Reading an antibody interface with a PC4 domain protein

The starting design is an antibody Fv whose heavy chain lies against a helix and a neighboring strand of its target, while the light chain reaches a further patch of strand residues. The target is a transcriptional coactivator p15 (PC4) C-terminal domain-containing protein from Lipacirellulaceae.

Target sequence: MSTETTKNRPAAEIRGMNGLKATIWSDSTDTGGVRYSVQIARTYRKDDQFHDTNYFGPSELLQAAHLASRAYDKIVELRAEQRQRDQDFG

Starting design: VH: QVQLQQPGAELVMPGASVKLSCKASGYTSTYLSMHWVKQRPGEGLEWIGEIIPKIGITNDNQKFKGKATLTVDKSSSTAYMQLSSLTSEDSAVYYCARGAETLDGDIPMAYWGQGTSVTVSS VL: DIQMTQSPSSLSASLGGKVTITCKASQDIRNELAWYQHKPGKGPRLLIHYASRLQPGIPSRFSGSGSGRDYSFSISNLEPVDIATYYCLQDLIQATFGAGTKLELK

The predicted pose of the binder on its target:
Amino acid sequence: MSTETTKNRPAAEIRGMNGLKATIWSDSTDTGGVRYSVQIARTYRKDDQFHDTNYFGPSELLQAAHLASRAYDKIVELRAEQRQRDQDFG
Amino acid sequence: QVQLQQPGAELVMPGASVKLSCKASGYTSTYLSMHWVKQRPGEGLEWIGEIIPKIGITNDNQKFKGKATLTVDKSSSTAYMQLSSLTSEDSAVYYCARGAETLDGDIPMAYWGQGTSVTVSS
Amino acid sequence: DIQMTQSPSSLSASLGGKVTITCKASQDIRNELAWYQHKPGKGPRLLIHYASRLQPGIPSRFSGSGSGRDYSFSISNLEPVDIATYYCLQDLIQATFGAGTKLELK
């Protein structure tokens, strides 16, 4: 048994301005379906390196809402593409 | 698909302002940024800033603060950049550019206009 | 601000040959790097995004690689239509172009 966690690759990444992004994760369910989840984060610079935070100032809130809407629409698209692949493969 | 139309040339006087346009046609999302890029004769590309039409928020290069102001008219699918207090340093080709959405993410500046040549005459 | 150092500033190469252009970022840009071709009188053309992802319709003789701060772009089997200036772009935070590389054929 490995003690290392297996890293999941994002299903999609959606960019805002000034380091804001939405990352869409996918996981298989016990019944073979797909569950999506979303992380909205802000990348910022500190000491010549970039870091991520889930805290937003007031000026970033409209972008965060924008990213949430885009992420929802992307998940709808991802589900439609999965159904098409299942039909073609199956 | 997406086409970005820009006027070919603008001749302007020093000290004046000019408002450059970029009209999008074809499939155009109001969610994606419209970018503006400057190129002086014999020089490279320089990013000016971007604006998201849906929400009107801008992200501007500090070098162009006070020089360039980005706006949009969503009803006509047209982005604008106003250049103020024109000098010979502002004589350049100005491009607009837009990203693209794909299934797994956004592509930066995938579609470009042909550029507007601004000449500031003395 | 993130600075992009693009090298070389100009290249001469033979038809059928291979060239490599590099861009170095002042800090880790997490593969948020694109490559553009620019010919006089036209808007730039996107070739590669996310360091290595080739755009649809771009010939496979164009390639990109790298990570962190260090990125490379190559053209193999050079053709006359490849005469252009090439730019890298980082867009992790804001956007910054490299200074460009002018490609000429011998």

All structures and effects here come from comparing computed models, with nothing measured. Numbering is sequential along each chain. Antibody residues are marked heavy or light, and the rest belong to the target. Each mutant is made from, and compared with, the current lead, initially the starting design.

What happens with heavy L103->Y and heavy D106->Y, both in CDR-H3? The leucine rests against E77, L78 and E81, while the aspartate pairs with R70 and hydrogen-bonds to the R15 backbone. Predicted binding is far weaker. The mutant has no reliable placement, but a bulky, neutral ring probably cannot do the aspartate's job.

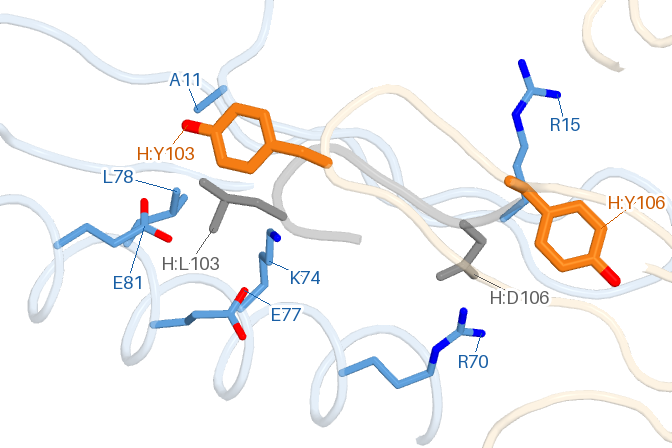
Heavy L103->Y and D106->Y near R15, R70 and E77, with old side chains gray, new ones orange and target residues blue. Dashes in these pictures mark polar contacts in a single prediction; the text follows the consensus of the predictions, so the two can differ.

How do heavy I52->T and light Q27->R fare? The isoleucine, in CDR-H2, touches M17 and H66, and the CDR-L1 glutamine lies against F50 and hydrogen-bonds to R45. They are predicted to impair binding. The pose is uncertain, though an arginine beside R45 could be repelled.

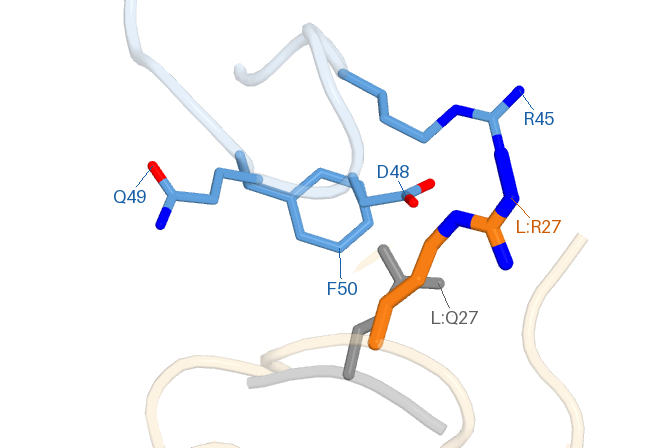
Light Q27->R near R45, D48 and F50.

What if heavy I52->T comes instead with heavy E101->D, shortening a CDR-H3 salt-bridge partner of R70? Predicted binding is about the same. The threonine keeps H66 but loses M17, and the aspartate pairs with R70 and K74, close to the like-charged E77. This casts suspicion on the earlier light-chain arginine, without isolating it.

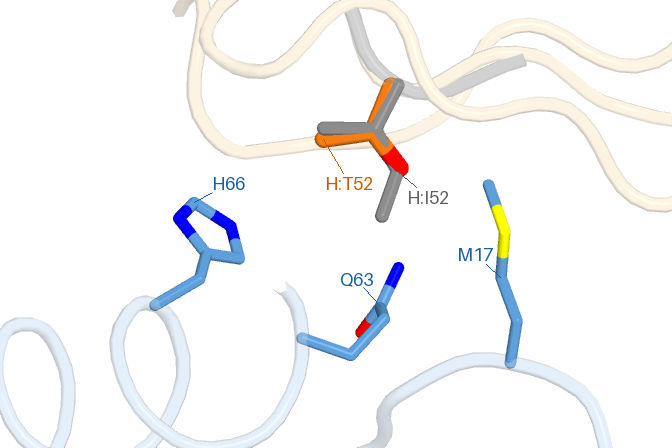
Heavy I52->T near M17, Q63 and H66.

What about light R53->S, replacing a CDR-L2 positive charge near R9, with light I93->P, replacing a CDR-L3 contact with F50? Predicted binding is much weaker, and no dependable pose emerges. Easing repulsion should help, so proline's constraint on the loop is the likelier cause.

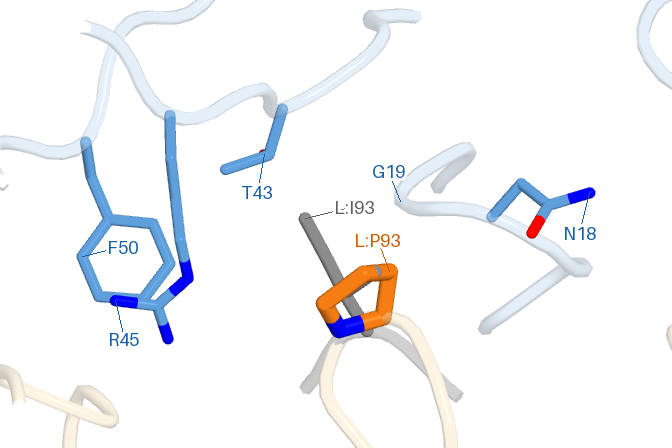
Light I93->P near N18, T43 and F50.

How does CDR-H3 respond to heavy T102->Y and heavy G105->R? The threonine bonds to K74 through its backbone, and the glycine only grazes A12 and E13. The pair is predicted to improve binding and becomes the current lead. The tyrosine retains the backbone bond, while the arginine forms a salt bridge with E13, a plausible source of the gain.

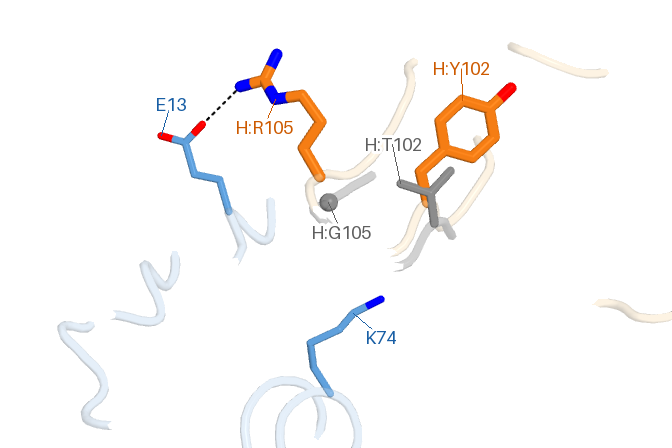
Heavy G105->R and T102->Y near E13 and K74.

What follows from heavy N59->Y and light R30->L? The CDR-H2 asparagine touches M17. The CDR-L1 arginine, though near the positive K21, pairs with D52, leans on F50 and bonds to its backbone. These substitutions are predicted to impair binding severely. No pose is trustworthy, but leucine cannot supply those polar links, and tyrosine may crowd M17.

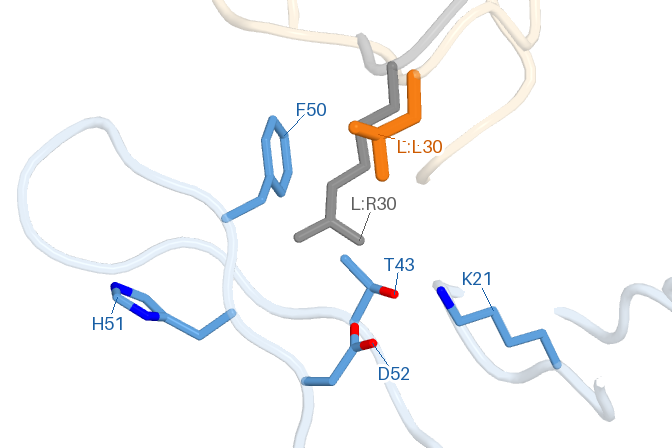
Light R30->L near K21, F50 and D52.

What do heavy L32->T and heavy D104->G do? The CDR-H1 leucine brushes R70, and the CDR-H3 aspartate makes a backbone-to-backbone bond with E13. Predicted binding is weaker. Both contacts survive, but heavy E101 loses its bridge to R70 and heavy Y102 its bond to K74. Glycine may loosen the loop.

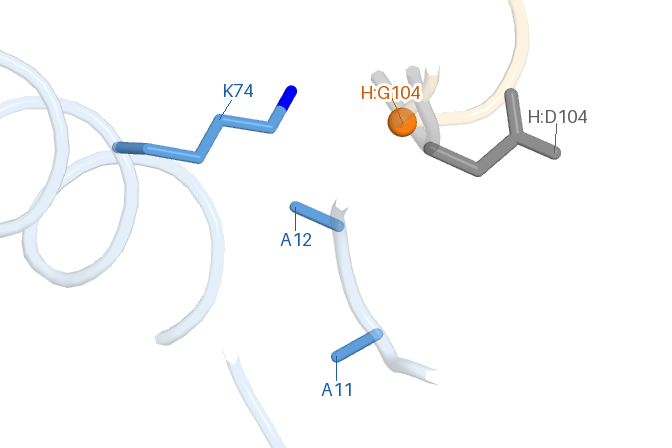
Heavy D104->G near A11, A12 and K74.

What of heavy Y31->D with heavy E101->Y? The CDR-H1 tyrosine lies against H66 and R70, bonding to H66 through its backbone and also to D73, while the glutamate pairs with R70. Predicted binding is stronger, making this the current lead. The new aspartate keeps the H66 and R70 contacts, the new tyrosine rests on K74, and heavy K54 reaches H66. An acid may suit this basic helix face, but lost polar links leave the gain only partly explained.

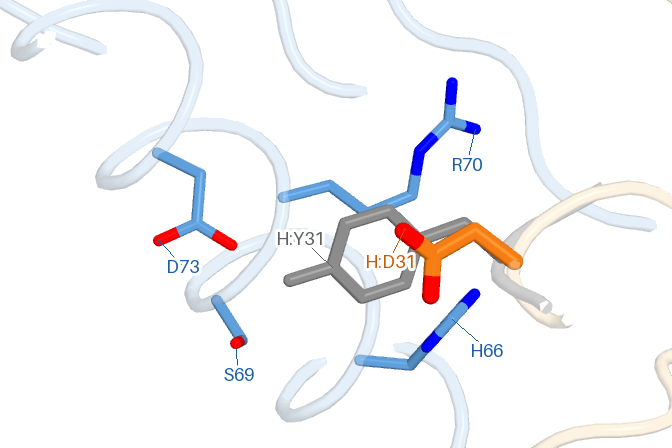
Heavy Y31->D near H66, R70 and D73.

Suppose those residues, which meet H66, R70 and K74, change again through heavy D31->S and heavy Y101->S? Predicted binding is essentially unchanged, so the lead stays. The first serine keeps the backbone bond to H66, the second bonds to R70, and neighboring CDR-H3 residues regain contacts with K74, E77 and L78. These gains may offset the lost packing.

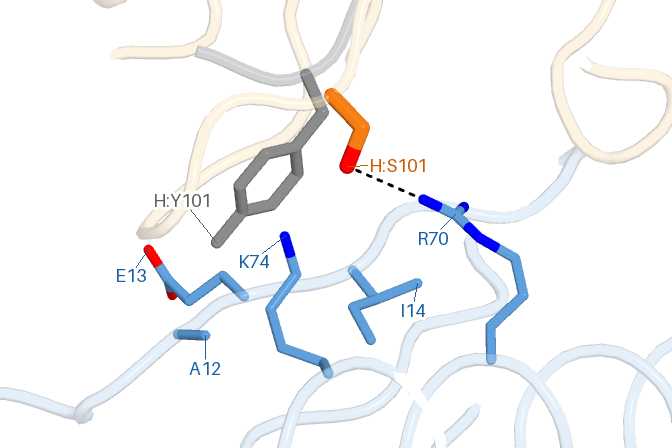
Heavy Y101->S near E13, R70 and K74.

How do heavy N59->M and heavy R105->N compare? The asparagine touches M17 and bonds to N18, while the arginine pairs with E13, near R15. Predicted binding is far weaker. Methionine touches both neighbors without the hydrogen bond, the new asparagine hardly reaches E13, and heavy D106 loses contacts with E13 and I14. The broken salt bridge probably contributes.

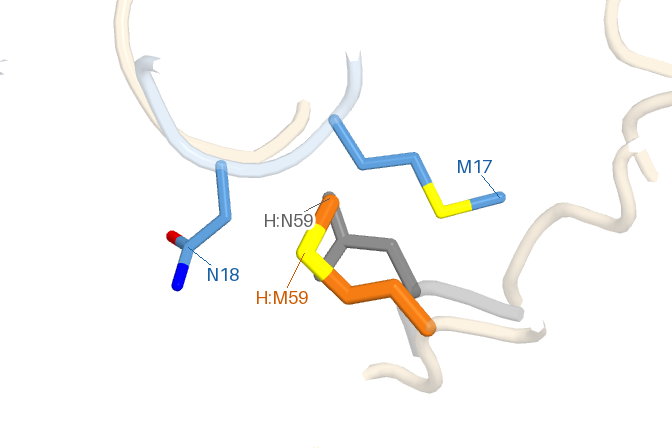
Heavy N59->M near M17 and N18.

What comes of heavy S33->N and light L92->I? The CDR-H1 serine just skims M17, and the CDR-L3 leucine sits against F50. This mutant is predicted to improve binding and takes over as the current lead. Asparagine bonds to the G16 backbone, isoleucine keeps F50, and CDR-H2 adds contacts with M17, N18 and Q63. The longer polar side chain may help seat the heavy chain.

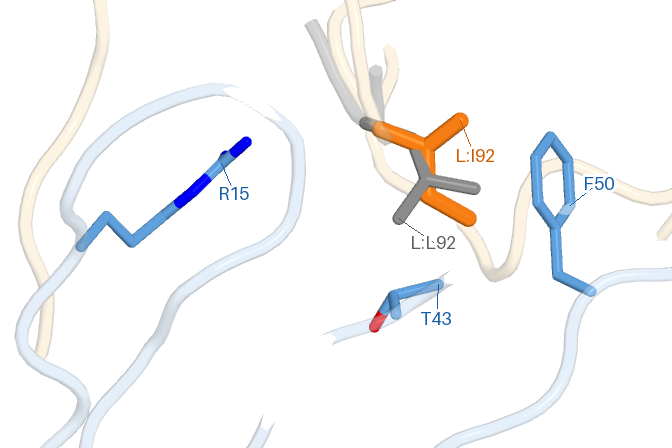
Light L92->I near R15, T43 and F50.

What happens with heavy L32->A and heavy D106->S? The leucine brushes R70, while the aspartate pairs with R70 and lies along E13, I14 and R15. They are predicted to impair binding greatly. Alanine makes no lasting contact, and serine bonds to the E13 and R15 backbone but loses I14 and the R70 bridge. As with tyrosine here, the missing negative charge is a likely cause.

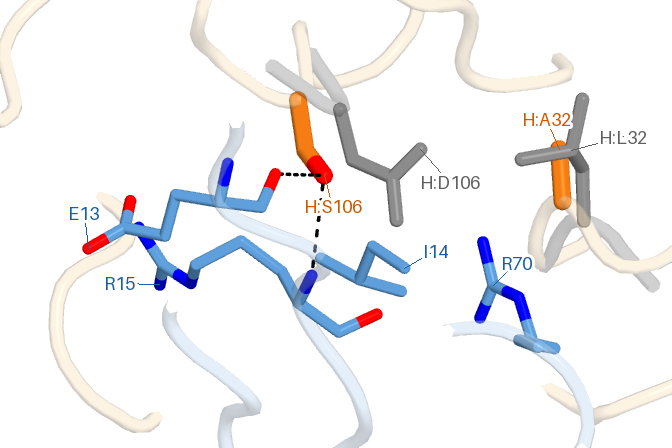
Heavy D106->S and L32->A near E13, R15 and R70.

How does CDR-H2 take heavy I51->R and heavy N59->S? The isoleucine grazes M17, and the asparagine touches M17 and N18. Predicted binding is weaker. Arginine still only grazes M17, and serine keeps it while bonding to N18. Heavy I52 loses Q63 and light R30 exchanges one hydrogen bond for another, but the contacts offer no clear explanation.

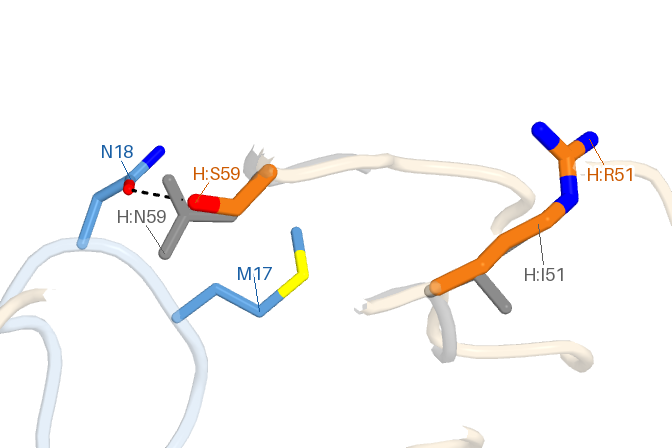
Heavy N59->S and I51->R near M17 and N18.

What about heavy L32->W and heavy Y101->W, where the leucine skims R70 and the tyrosine rests on K74? Predicted binding is much weaker. The model cannot place this mutant reliably; the large rings may crowd the loops beside the helix.

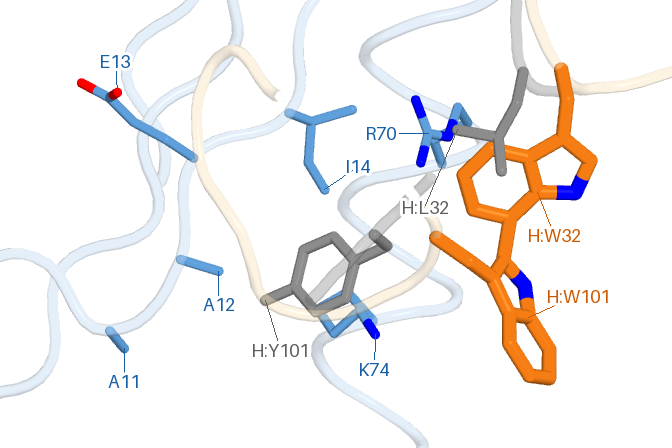
Heavy Y101->W and L32->W overlaid on the lead's pose, near I14, R70 and K74.

What results from heavy I57->L and light D91->E? The CDR-H2 isoleucine touches M17 and L62, while the CDR-L3 aspartate meets R15 through a salt bridge and a backbone bond. Predicted binding stays about level. Leucine makes only glancing contacts and glutamate keeps just the backbone bond, but heavy P108 now meets R15, perhaps compensating.

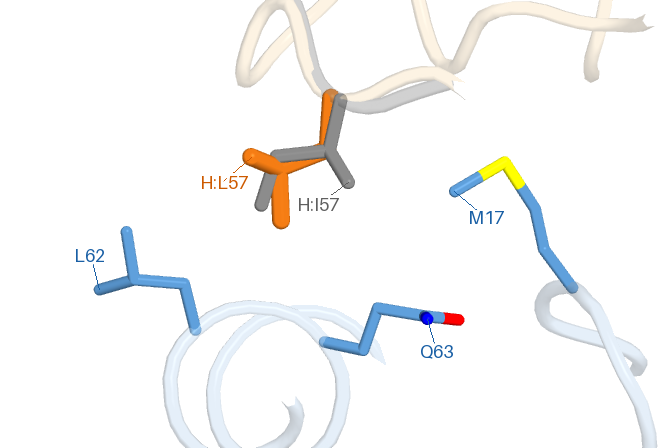
Heavy I57->L near M17, L62 and Q63.

The best design carries heavy Y31->D, S33->N, E101->Y, T102->Y and G105->R, plus light L92->I. Its modelled interface is confident, and its predicted binding is far stronger than the starting design's.

Best design: VH: QVQLQQPGAELVMPGASVKLSCKASGYTSTDLNMHWVKQRPGEGLEWIGEIIPKIGITNDNQKFKGKATLTVDKSSSTAYMQLSSLTSEDSAVYYCARGAYYLDRDIPMAYWGQGTSVTVSS VL: DIQMTQSPSSLSASLGGKVTITCKASQDIRNELAWYQHKPGKGPRLLIHYASRLQPGIPSRFSGSGSGRDYSFSISNLEPVDIATYYCLQDIIQATFGAGTKLELK

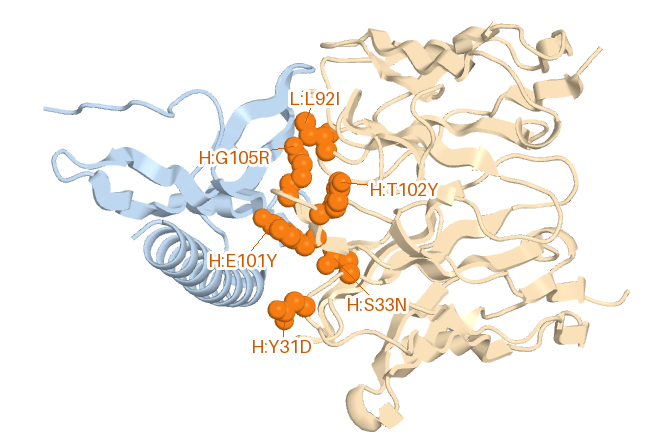
The final complex, with the target pale blue, the antibody pale orange and side chains changed from the start as orange spheres.

Because substitutions came in pairs, preferences at single positions remain inferences. The predictions favor a CDR-H3 that hydrogen-bonds along the E13 to R15 strand, with arginine at heavy 105 facing E13 and aspartate at heavy 106 facing R70. They favor asparagine at heavy 33 for the G16 backbone and at heavy 59 beside M17 and N18, with aliphatic CDR-H2 residues covering M17, L62, Q63 and H66. Heavy 31 and 101 appear more permissive, accepting serines together.

On the light chain, the favored arrangement has isoleucines at 92 and 93 against F50, glutamine at 27 for R45 and arginine at 30 for D52. The predictions argue against removing the charges at heavy 105, heavy 106 or light 30, adding a positive charge beside R45, placing glycine at heavy 104 or proline at light 93, and putting tryptophans at heavy 32 and 101 together.